# Mutating a minibinder against an SRPBCC domain-containing protein

The target is an SRPBCC domain-containing protein from Bacteroidota.

Target sequence: MDVLERIEIKLTRDIVFDKFVKHLNDWWPKEYTWSGDKLSEIRIEGRENGLCTEIGPFNFRCDWGRVLTLNPGERIHFKWQISHKREPVPDSDQASDVEVNFIEESKHTVVKLHHFNFRNHGEGADEYATMMGDQYGWPYILNSFKHFCED

Starting binder: MKIKKFEPFFNFRDYEGVKPDEDDFEELHEELIELKEKFEENEDADEEYIELLSELIELLEAVKDEDDEEYRNYIYQFAMIMLEKLKGLA

Predicted complex (target, then binder):
Amino acid sequence: MDVLERIEIKLTRDIVFDKFVKHLNDWWPKEYTWSGDKLSEIRIEGRENGLCTEIGPFNFRCDWGRVLTLNPGERIHFKWQISHKREPVPDSDQASDVEVNFIEESKHTVVKLHHFNFRNHGEGADEYATMMGDQYGWPYILNSFKHFCED
Amino acid sequence: MKIKKFEPFFNFRDYEGVKPDEDDFEELHEELIELKEKFEENEDADEEYIELLSELIELLEAVKDEDDEEYRNYIYQFAMIMLEKLKGLA
Repeated sequence: MDVLERIEIKLTRDIVFDKFVKHLNDWWPKEYTWSGDKLSEIRIEGRENGLCTEIGPFNFRCDWGRVLTLNPGERIHFKWQISHKREPVPDSDQASDVEVNFIEESKHTVVKLHHFNFRNHGEGADEYATMMGDQYGWPYILNSFKHFCED
Repeated sequence: MKIKKFEPFFNFRDYEGVKPDEDDFEELHEELIELKEKFEENEDADEEYIELLSELIELLEAVKDEDDEEYRNYIYQFAMIMLEKLKGLA
């Protein structure tokens, strides 16, 4: 079972892409982190093999993903290294995948998110996919991104 | 028995596990060091796992002074989970 989400943002593709990747710390919901209201930083290293990381108190560090491929302005594909139990997955080969495509249209950018390979998380993978596609999963997260872009 | 709500993310405010004491922290610290040494003795081991274990050891040492008990206990749980995951990769 996959998650497929689509939003439209009234900005050019290159701006939307840069806001997604380079400004994650400004738009990612803090309640959607291990550190919660104590979060210091959440980021994506915007390069091939770059880490997706959260930083909290006492130099708490959790790598929640790894960039596999990145086509600037167009696409980013990263491993999603958070299990259905909200536990880290240190081996990226045993994690699911998130691909985000940015498509330029005449007056806006279409952002398409595809989260797949949930079966790599093992037991509970279908329920995990259902939750990530529900109103409090990717739709909630992407709504935060849209508001950041259009404010 | 409490029925847990399935949520997209879990943060330290949602932690309901056991409260570790000082002996629990010391035992976990020792286990992390032992696992790190095991990886260091293996020339084929991924250096990223050695770095992760070093960071966990430092984190565990630092969090003992944290006044926010919920955060301190959650960090203990995080380190226990990471120990288990990394043992499976040794």

Every structure and outcome here comes from comparing computer predictions, and none is measured.

## Step 1: Phe12 to Ala, Ile81 to Val

Q: Binder Phe12 rests against target Ser35 and Lys38 and hydrogen-bonds backbone to backbone with Trp34, while binder Ile81 touches target Glu87. What if both shrink?

A: Predicted affinity falls sharply, so the starting design remains the incumbent. Ala12 loses its contacts and the binder shifts. Val81 still reaches target Glu87, making the lost ring the likelier cause.

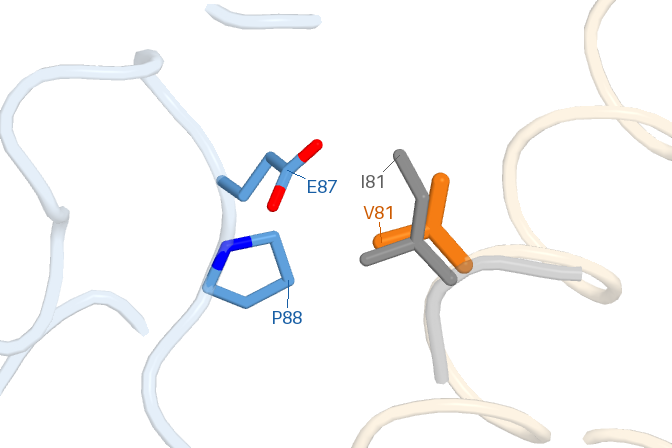
Ile81 to Val beside target Glu87 and Pro88, with the old side chain gray, the new one orange and target residues blue. Here and below, any dashes link polar atoms that lie close in one sampled model; the description keeps to bonds found in a majority of the models.

## Step 2: Tyr49 to Val, Tyr71 to Gln

Q: Binder Tyr49 touches target Pro90. Binder Tyr71 lies against target Lys38, Pro57 and Phe58, hydrogen-bonding to Pro57's backbone. Can smaller residues substitute?

A: The variant underperforms badly in silico and cannot be placed reliably. Losing either ring's broad packing surface could be responsible.

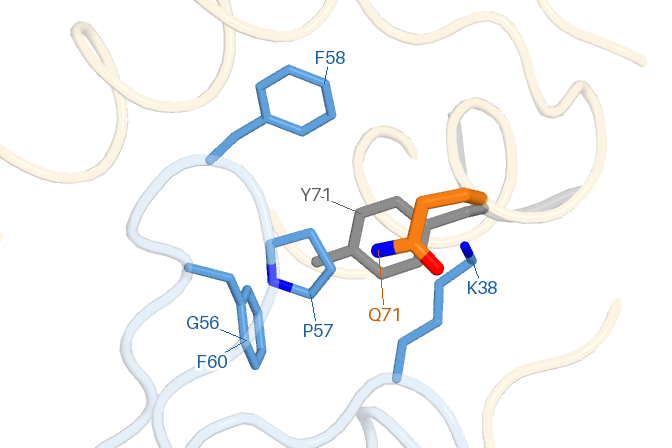
Tyr71 to Gln, overlaid on the earlier pose, near target Lys38, Pro57 and Phe58.

## Step 3: Phe9 to Arg, Leu89 to Val

Q: Binder Phe9 nestles among target Trp28, Tyr32, Thr33, Trp80 and Ile82, and binder Leu89 touches target Asp91. How do arginine and valine fare?

A: They are predicted to be severely damaging, leaving no dependable binding arrangement. A charge probably suits that largely hydrophobic pocket poorly, though Val89 may contribute.

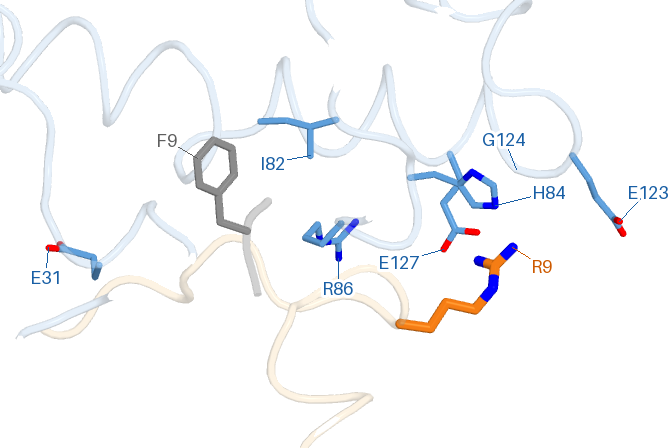
Phe9 to Arg, overlaid on the earlier pose, near target Glu31, Ile82 and Arg86.

## Step 4: Phe12 to Met, Arg13 to Gln

Q: Binder Phe12 sits along target Trp34, Ser35 and Lys38, and binder Arg13 forms a salt bridge with target Asp37. What do these mutations do?

A: Predicted affinity decreases. Met12 keeps the backbone bond but leans on target Trp34 and Phe60, while Gln13 hydrogen-bonds to target Asp37's backbone. The missing ring or charge pair may explain the cost.

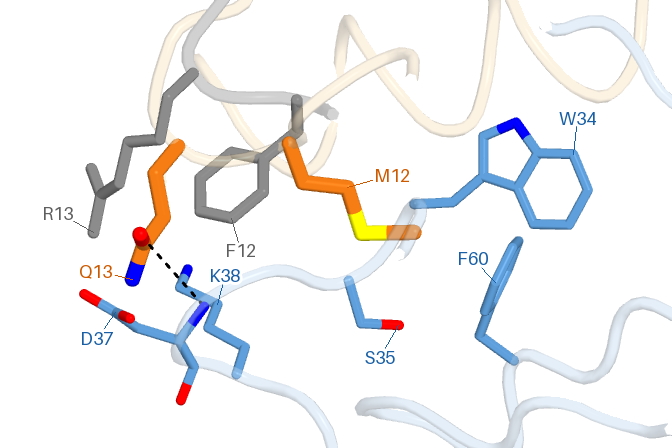
Phe12 to Met and Arg13 to Gln, with target Trp34, Asp37, Lys38 and Phe60.

## Step 5: Glu51 to Tyr, Glu66 to Asp

Q: Binder Glu51 has no lasting target contact, and binder Glu66 touches target Phe58. Does changing them matter?

A: Predicted affinity falls steeply, and the binder's position becomes uncertain. The known contacts do not explain so large an effect.

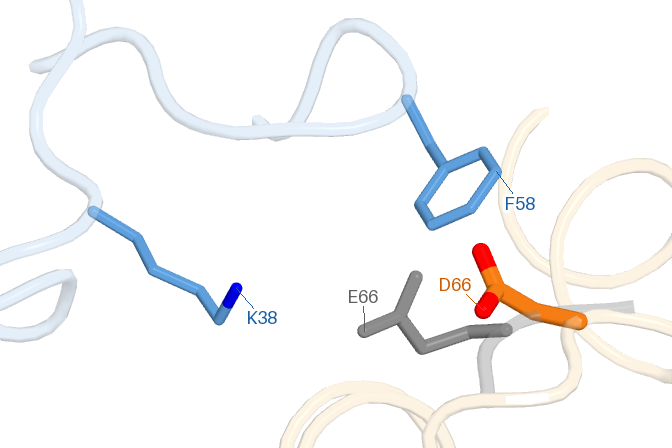
Glu66 to Asp, overlaid on the earlier pose, with target Lys38 and Phe58.

## Step 6: Glu48 to Asp, Leu89 to Ile

Q: Binder Glu48 forms a salt bridge with target Arg66, and binder Leu89 meets target Asp91. Are close relatives interchangeable here?

A: The pair underperforms in silico. Asp48 only grazes target Arg66, Ile89 just brushes target Pro90, and binder Arg13 loses its salt bridge. Aspartate may be too short to bridge the gap.

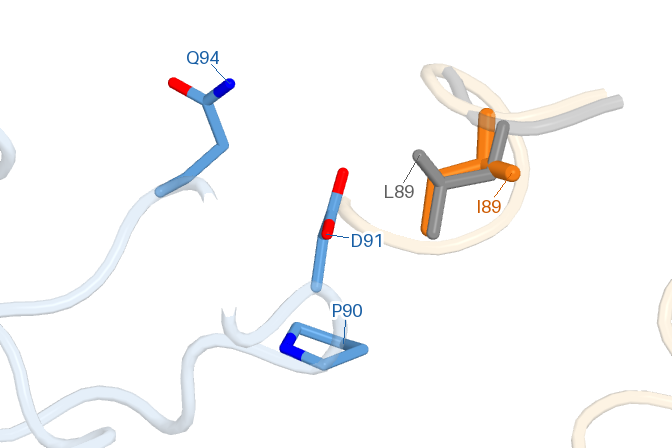
Leu89 to Ile, with target Pro90, Asp91 and Gln94.

## Step 7: Leu52 to Ala, Leu86 to Phe

Q: Binder Leu52 grazes target Asp63, and binder Leu86 rests on target Pro90. What if one shrinks and the other grows?

A: This is predicted to be damaging. Ala52 loses touch with the target. Phe86 keeps target Pro90, which gains binder Leu89 but loses binder Met82, perhaps through crowding by the ring.

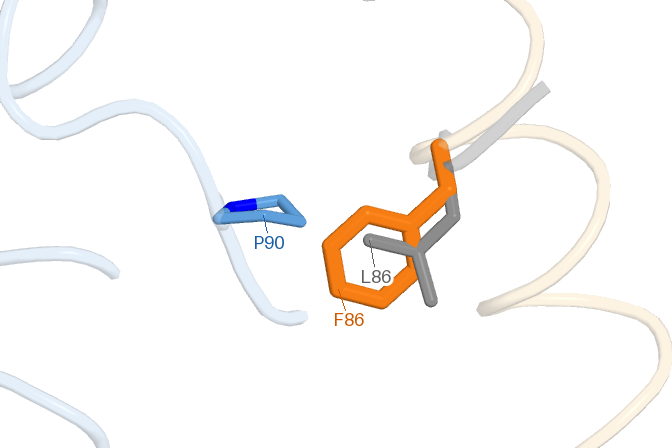
Leu86 to Phe beside target Pro90.

## Step 8: Tyr49 to Glu, Leu86 to Val

Q: Binder Tyr49 and Leu86 both press against target Pro90. How does that patch respond?

A: Predicted affinity decreases greatly, and no trustworthy placement emerges. An acid and a shorter side chain plausibly cover the nonpolar proline less well.

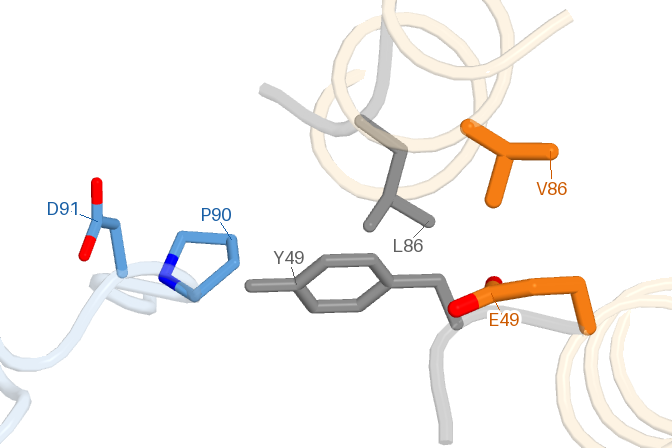
Tyr49 to Glu and Leu86 to Val, with target Pro90 and Asp91.

## Step 9: Phe6 to Leu, Leu59 to Glu

Q: Binder Phe6 makes no persistent target contact, whereas binder Leu59 sits against target Phe58 and Phe60. What follows these mutations?

A: The variant underperforms by a wide margin in silico, with no reliable docking position. Burying glutamate against aromatic rings is the likelier problem.

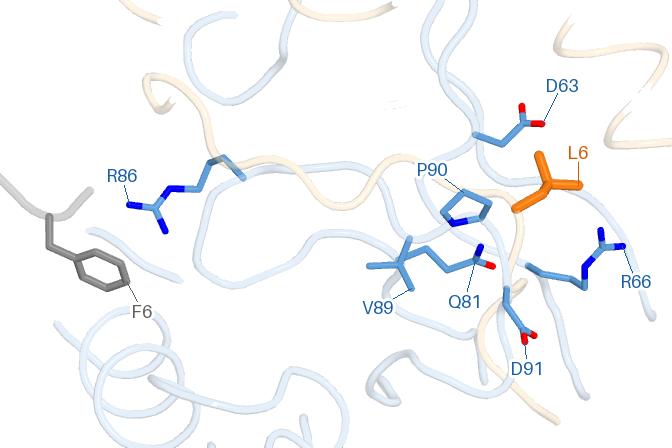
Phe6 to Leu, overlaid on the earlier pose, near target Arg86, Val89 and Pro90.

## Step 10: Phe10 to Pro, Leu52 to Arg

Q: Binder Phe10 touches target Arg86, and binder Leu52 skims target Asp63. What do proline and arginine bring?

A: Predicted affinity rises, and this variant becomes the incumbent. Pro10 contacts target Trp34 and Arg86. Arg52 lies along target Arg61 and hydrogen-bonds to its backbone, despite their like charges. That bond, a stiffer binder loop or both may help.

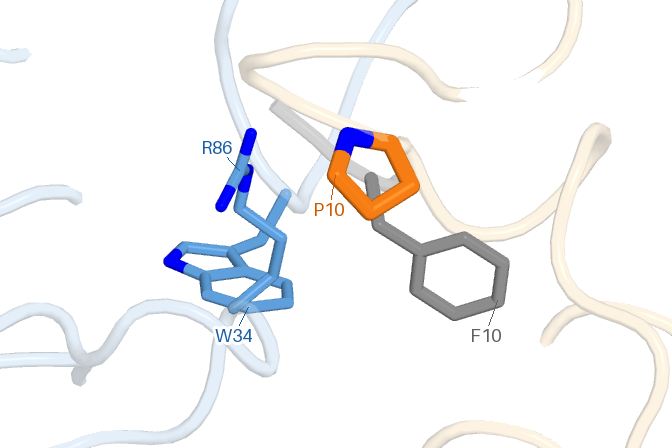
Phe10 to Pro, with target Trp34 and Arg86.

## Step 11: Arg13 to His, Phe78 to Trp

Q: Binder Arg13 pairs with target Asp37, near the like-charged Lys38. Binder Phe78 fits against target Phe60, Cys62 and Pro88. How do the replacements compare?

A: Predicted affinity falls. His13 hardly reaches target Asp37. Trp78 keeps the old contacts and adds target Trp34, but binder Met82 leaves target Pro90. The lost salt bridge or added bulk could be responsible.

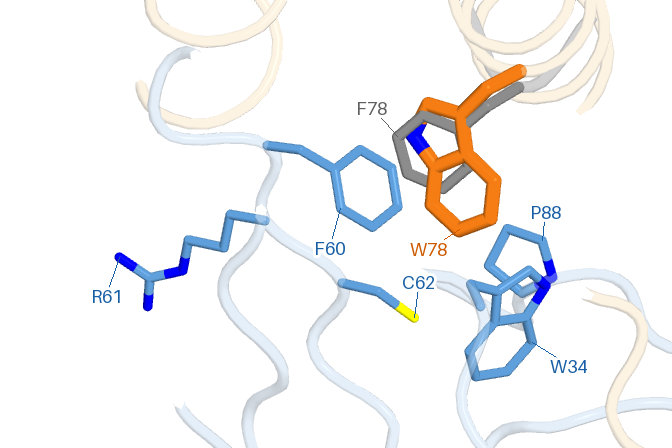
Phe78 to Trp, with target Trp34, Phe60, Cys62 and Pro88.

## Step 12: Met1 to Ile, Pro8 to Ala

Q: Binder Met1 brushes target Tyr136, and binder Pro8 lightly touches target Tyr32, Arg86 and Met132. What does replacing them do?

A: The pair is predicted to be tolerated, with little change, so the incumbent stays. Ile1 has no stable contact, and Ala8 grazes target Arg86 and Met132. Such faint contacts probably contribute little.

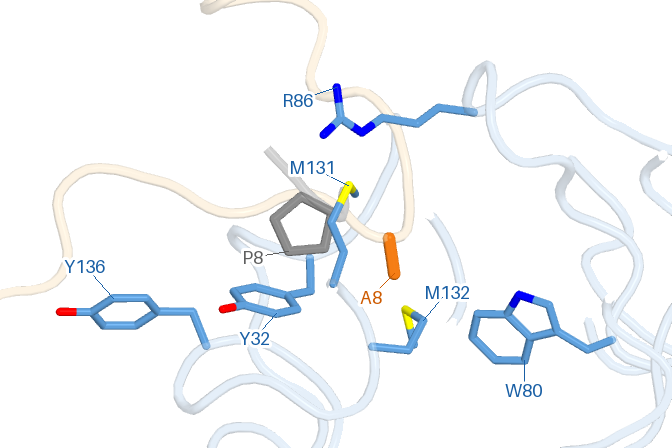
Pro8 to Ala, near target Tyr32, Arg86 and Met132.

## Step 13: Tyr74 to Met, Ile81 to Val

Q: Binder Tyr74 lies against target Trp34 and Phe60, and binder Ile81 against target Glu87 and Pro88. What happens with slimmer side chains?

A: The variant outperforms the incumbent in silico and replaces it. Both residues keep their partners. Binder Phe12 settles against target Trp34, giving up its backbone bond and its contacts with target Ser35 and Lys38. Flexible methionine may fit the aromatic surface better, but neither mutation is tested alone. Val81's presence here further implicates Ala12 in step 1.

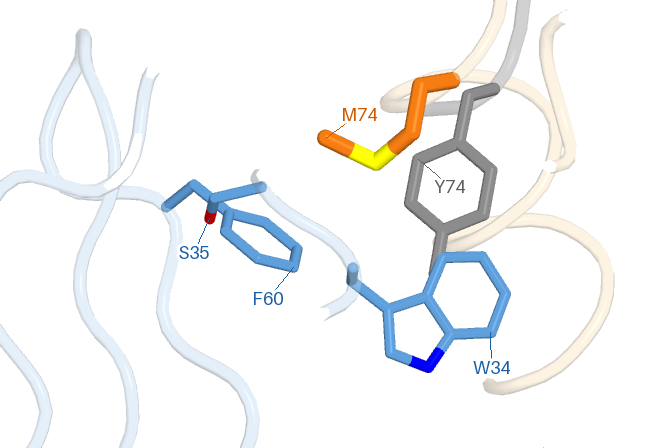
Tyr74 to Met, with target Trp34, Ser35 and Phe60.

## Step 14: Tyr71 to Asn, Gln77 to Ile

Q: Binder Tyr71 spans target Lys38, Pro57 and Phe58, bonding to Pro57's backbone. Binder Gln77 skims target Trp34. How does this pair do?

A: Predicted affinity decreases. Asn71 still touches target Pro57 and Phe58 but hydrogen-bonds to Lys38 instead. Ile77 meets target Trp34, and binder Glu70 pairs with target Lys38. These gains apparently cannot offset losing the tyrosine, along with binder Ala62's contact with target Phe58.

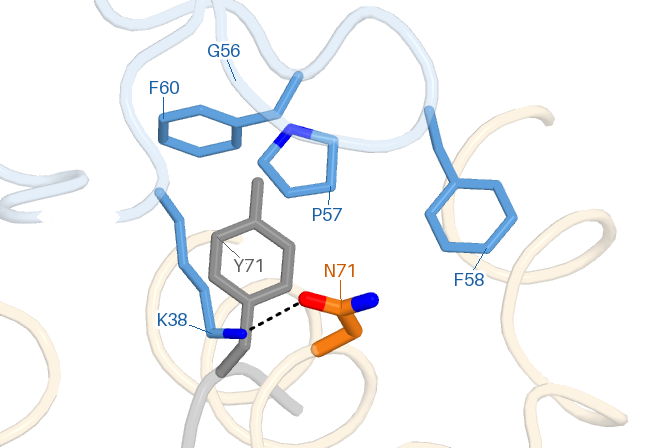
Tyr71 to Asn, with target Lys38, Pro57 and Phe58.

## Step 15: Pro8 to Gly, Phe9 to Leu

Q: Binder Pro8 now rests on target Tyr32 and Met132, while binder Phe9 fills the pocket around target Trp28 and Trp80. What do glycine and leucine change?

A: Predicted affinity is about level, and the incumbent is kept. Gly8 loses contact, Leu9 merely brushes target Arg86 and Met131, and binder Glu7 loses its hydrogen bond to target Arg86. The contacts do not explain this tolerance, which suggests the pocket need not be filled.

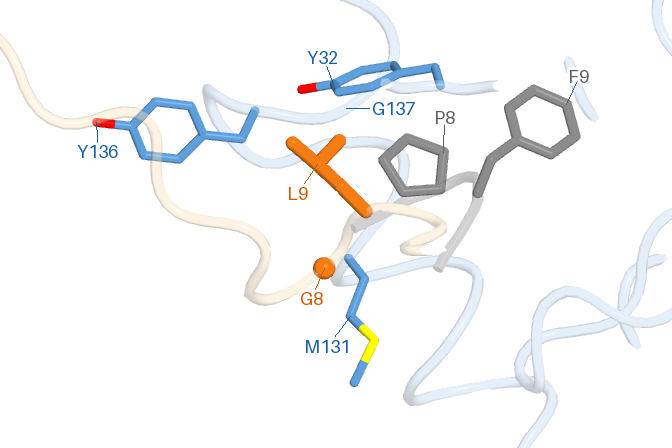
Phe9 to Leu and Pro8 to Gly, with the old binder overlaid on the new pose, near target Tyr32, Met131 and Tyr136.

## Step 16: Leu59 to Gly, Phe78 to His

Q: Binder Leu59 covers target Phe58 and Phe60, and binder Phe78 touches target Trp34, Phe60, Cys62 and Pro88. Can glycine and histidine stand in?

A: The mutations are predicted to be highly damaging. The binder shifts, Gly59 scarcely touches the target, and His78 retains only target Phe60. Lost hydrophobic packing is the probable cause, and glycine may also loosen the helix.

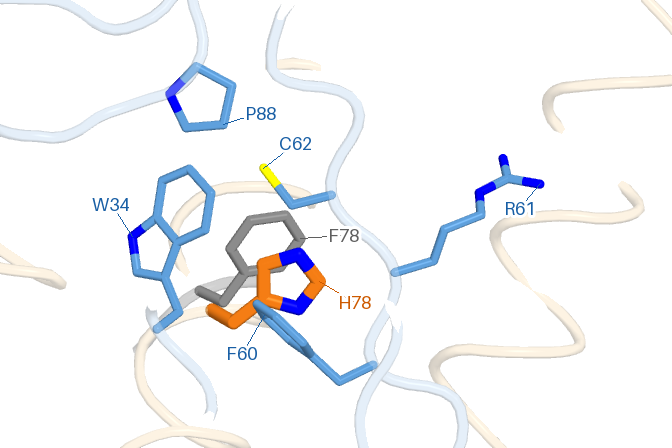
Phe78 to His, with target Trp34, Phe60, Cys62 and Pro88.

## Step 17: Pro8 to Lys, Lys85 to Glu

Q: Binder Pro8 touches target Tyr32 and Met132. Binder Lys85 touches target Pro90 and forms a salt bridge with target Glu87. What do the new charges do?

A: Predicted affinity falls, so the incumbent stays. The binder moves, Lys8 grazes target Tyr136, and Glu85 keeps only target Pro90. Since position 8 accepts other substitutions, placing an acid near target Glu87 is the stronger suspect.

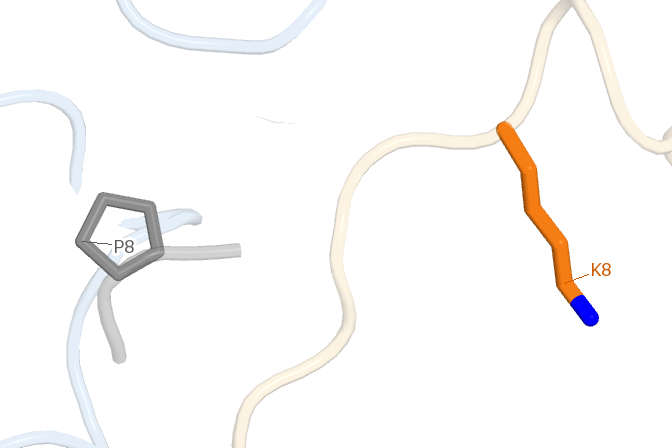
Pro8 to Lys, with the old binder overlaid on the new pose and no target residue close enough to draw.

## What this target wants from a binder

The best design, from step 13, carries Phe10 to Pro, Leu52 to Arg, Tyr74 to Met and Ile81 to Val. It greatly outperforms the start in silico, with a confidently predicted interface.

Final binder: MKIKKFEPFPNFRDYEGVKPDEDDFEELHEELIELKEKFEENEDADEEYIERLSELIELLEAVKDEDDEEYRNMIYQFAMVMLEKLKGLA

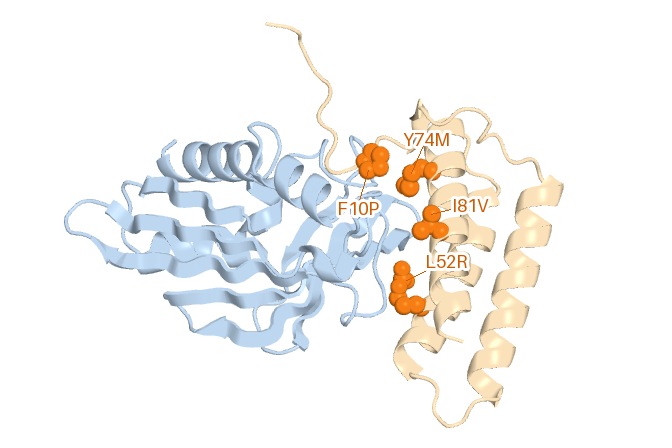
The final complex, with the target pale blue, the binder pale orange and side chains that differ from the start as orange spheres.

Because mutations come in pairs, single-position lessons are inferences. The predictions favor hydrophobic cover over target Trp34, Phe58, Phe60 and Pro88, supplied by binder Phe12, Leu59, Met74, Phe78 and Val81. They also favor binder Tyr71 against target Pro57, and binder Tyr49, Met82 and Leu86 around target Pro90.

Around this core, they favor binder Glu48 reaching target Arg66, binder Lys85 facing target Glu87, and binder Pro10 together with Arg52. Positions 1 and 8 appear permissive, and position 9 accepts leucine alongside Gly8.

The predictions argue against charges at binder positions 9, 49 and 59, small residues at 12 and 59, replacing Tyr71 or Phe78 with the residues tried, and shortening or reversing salt-bridge partners.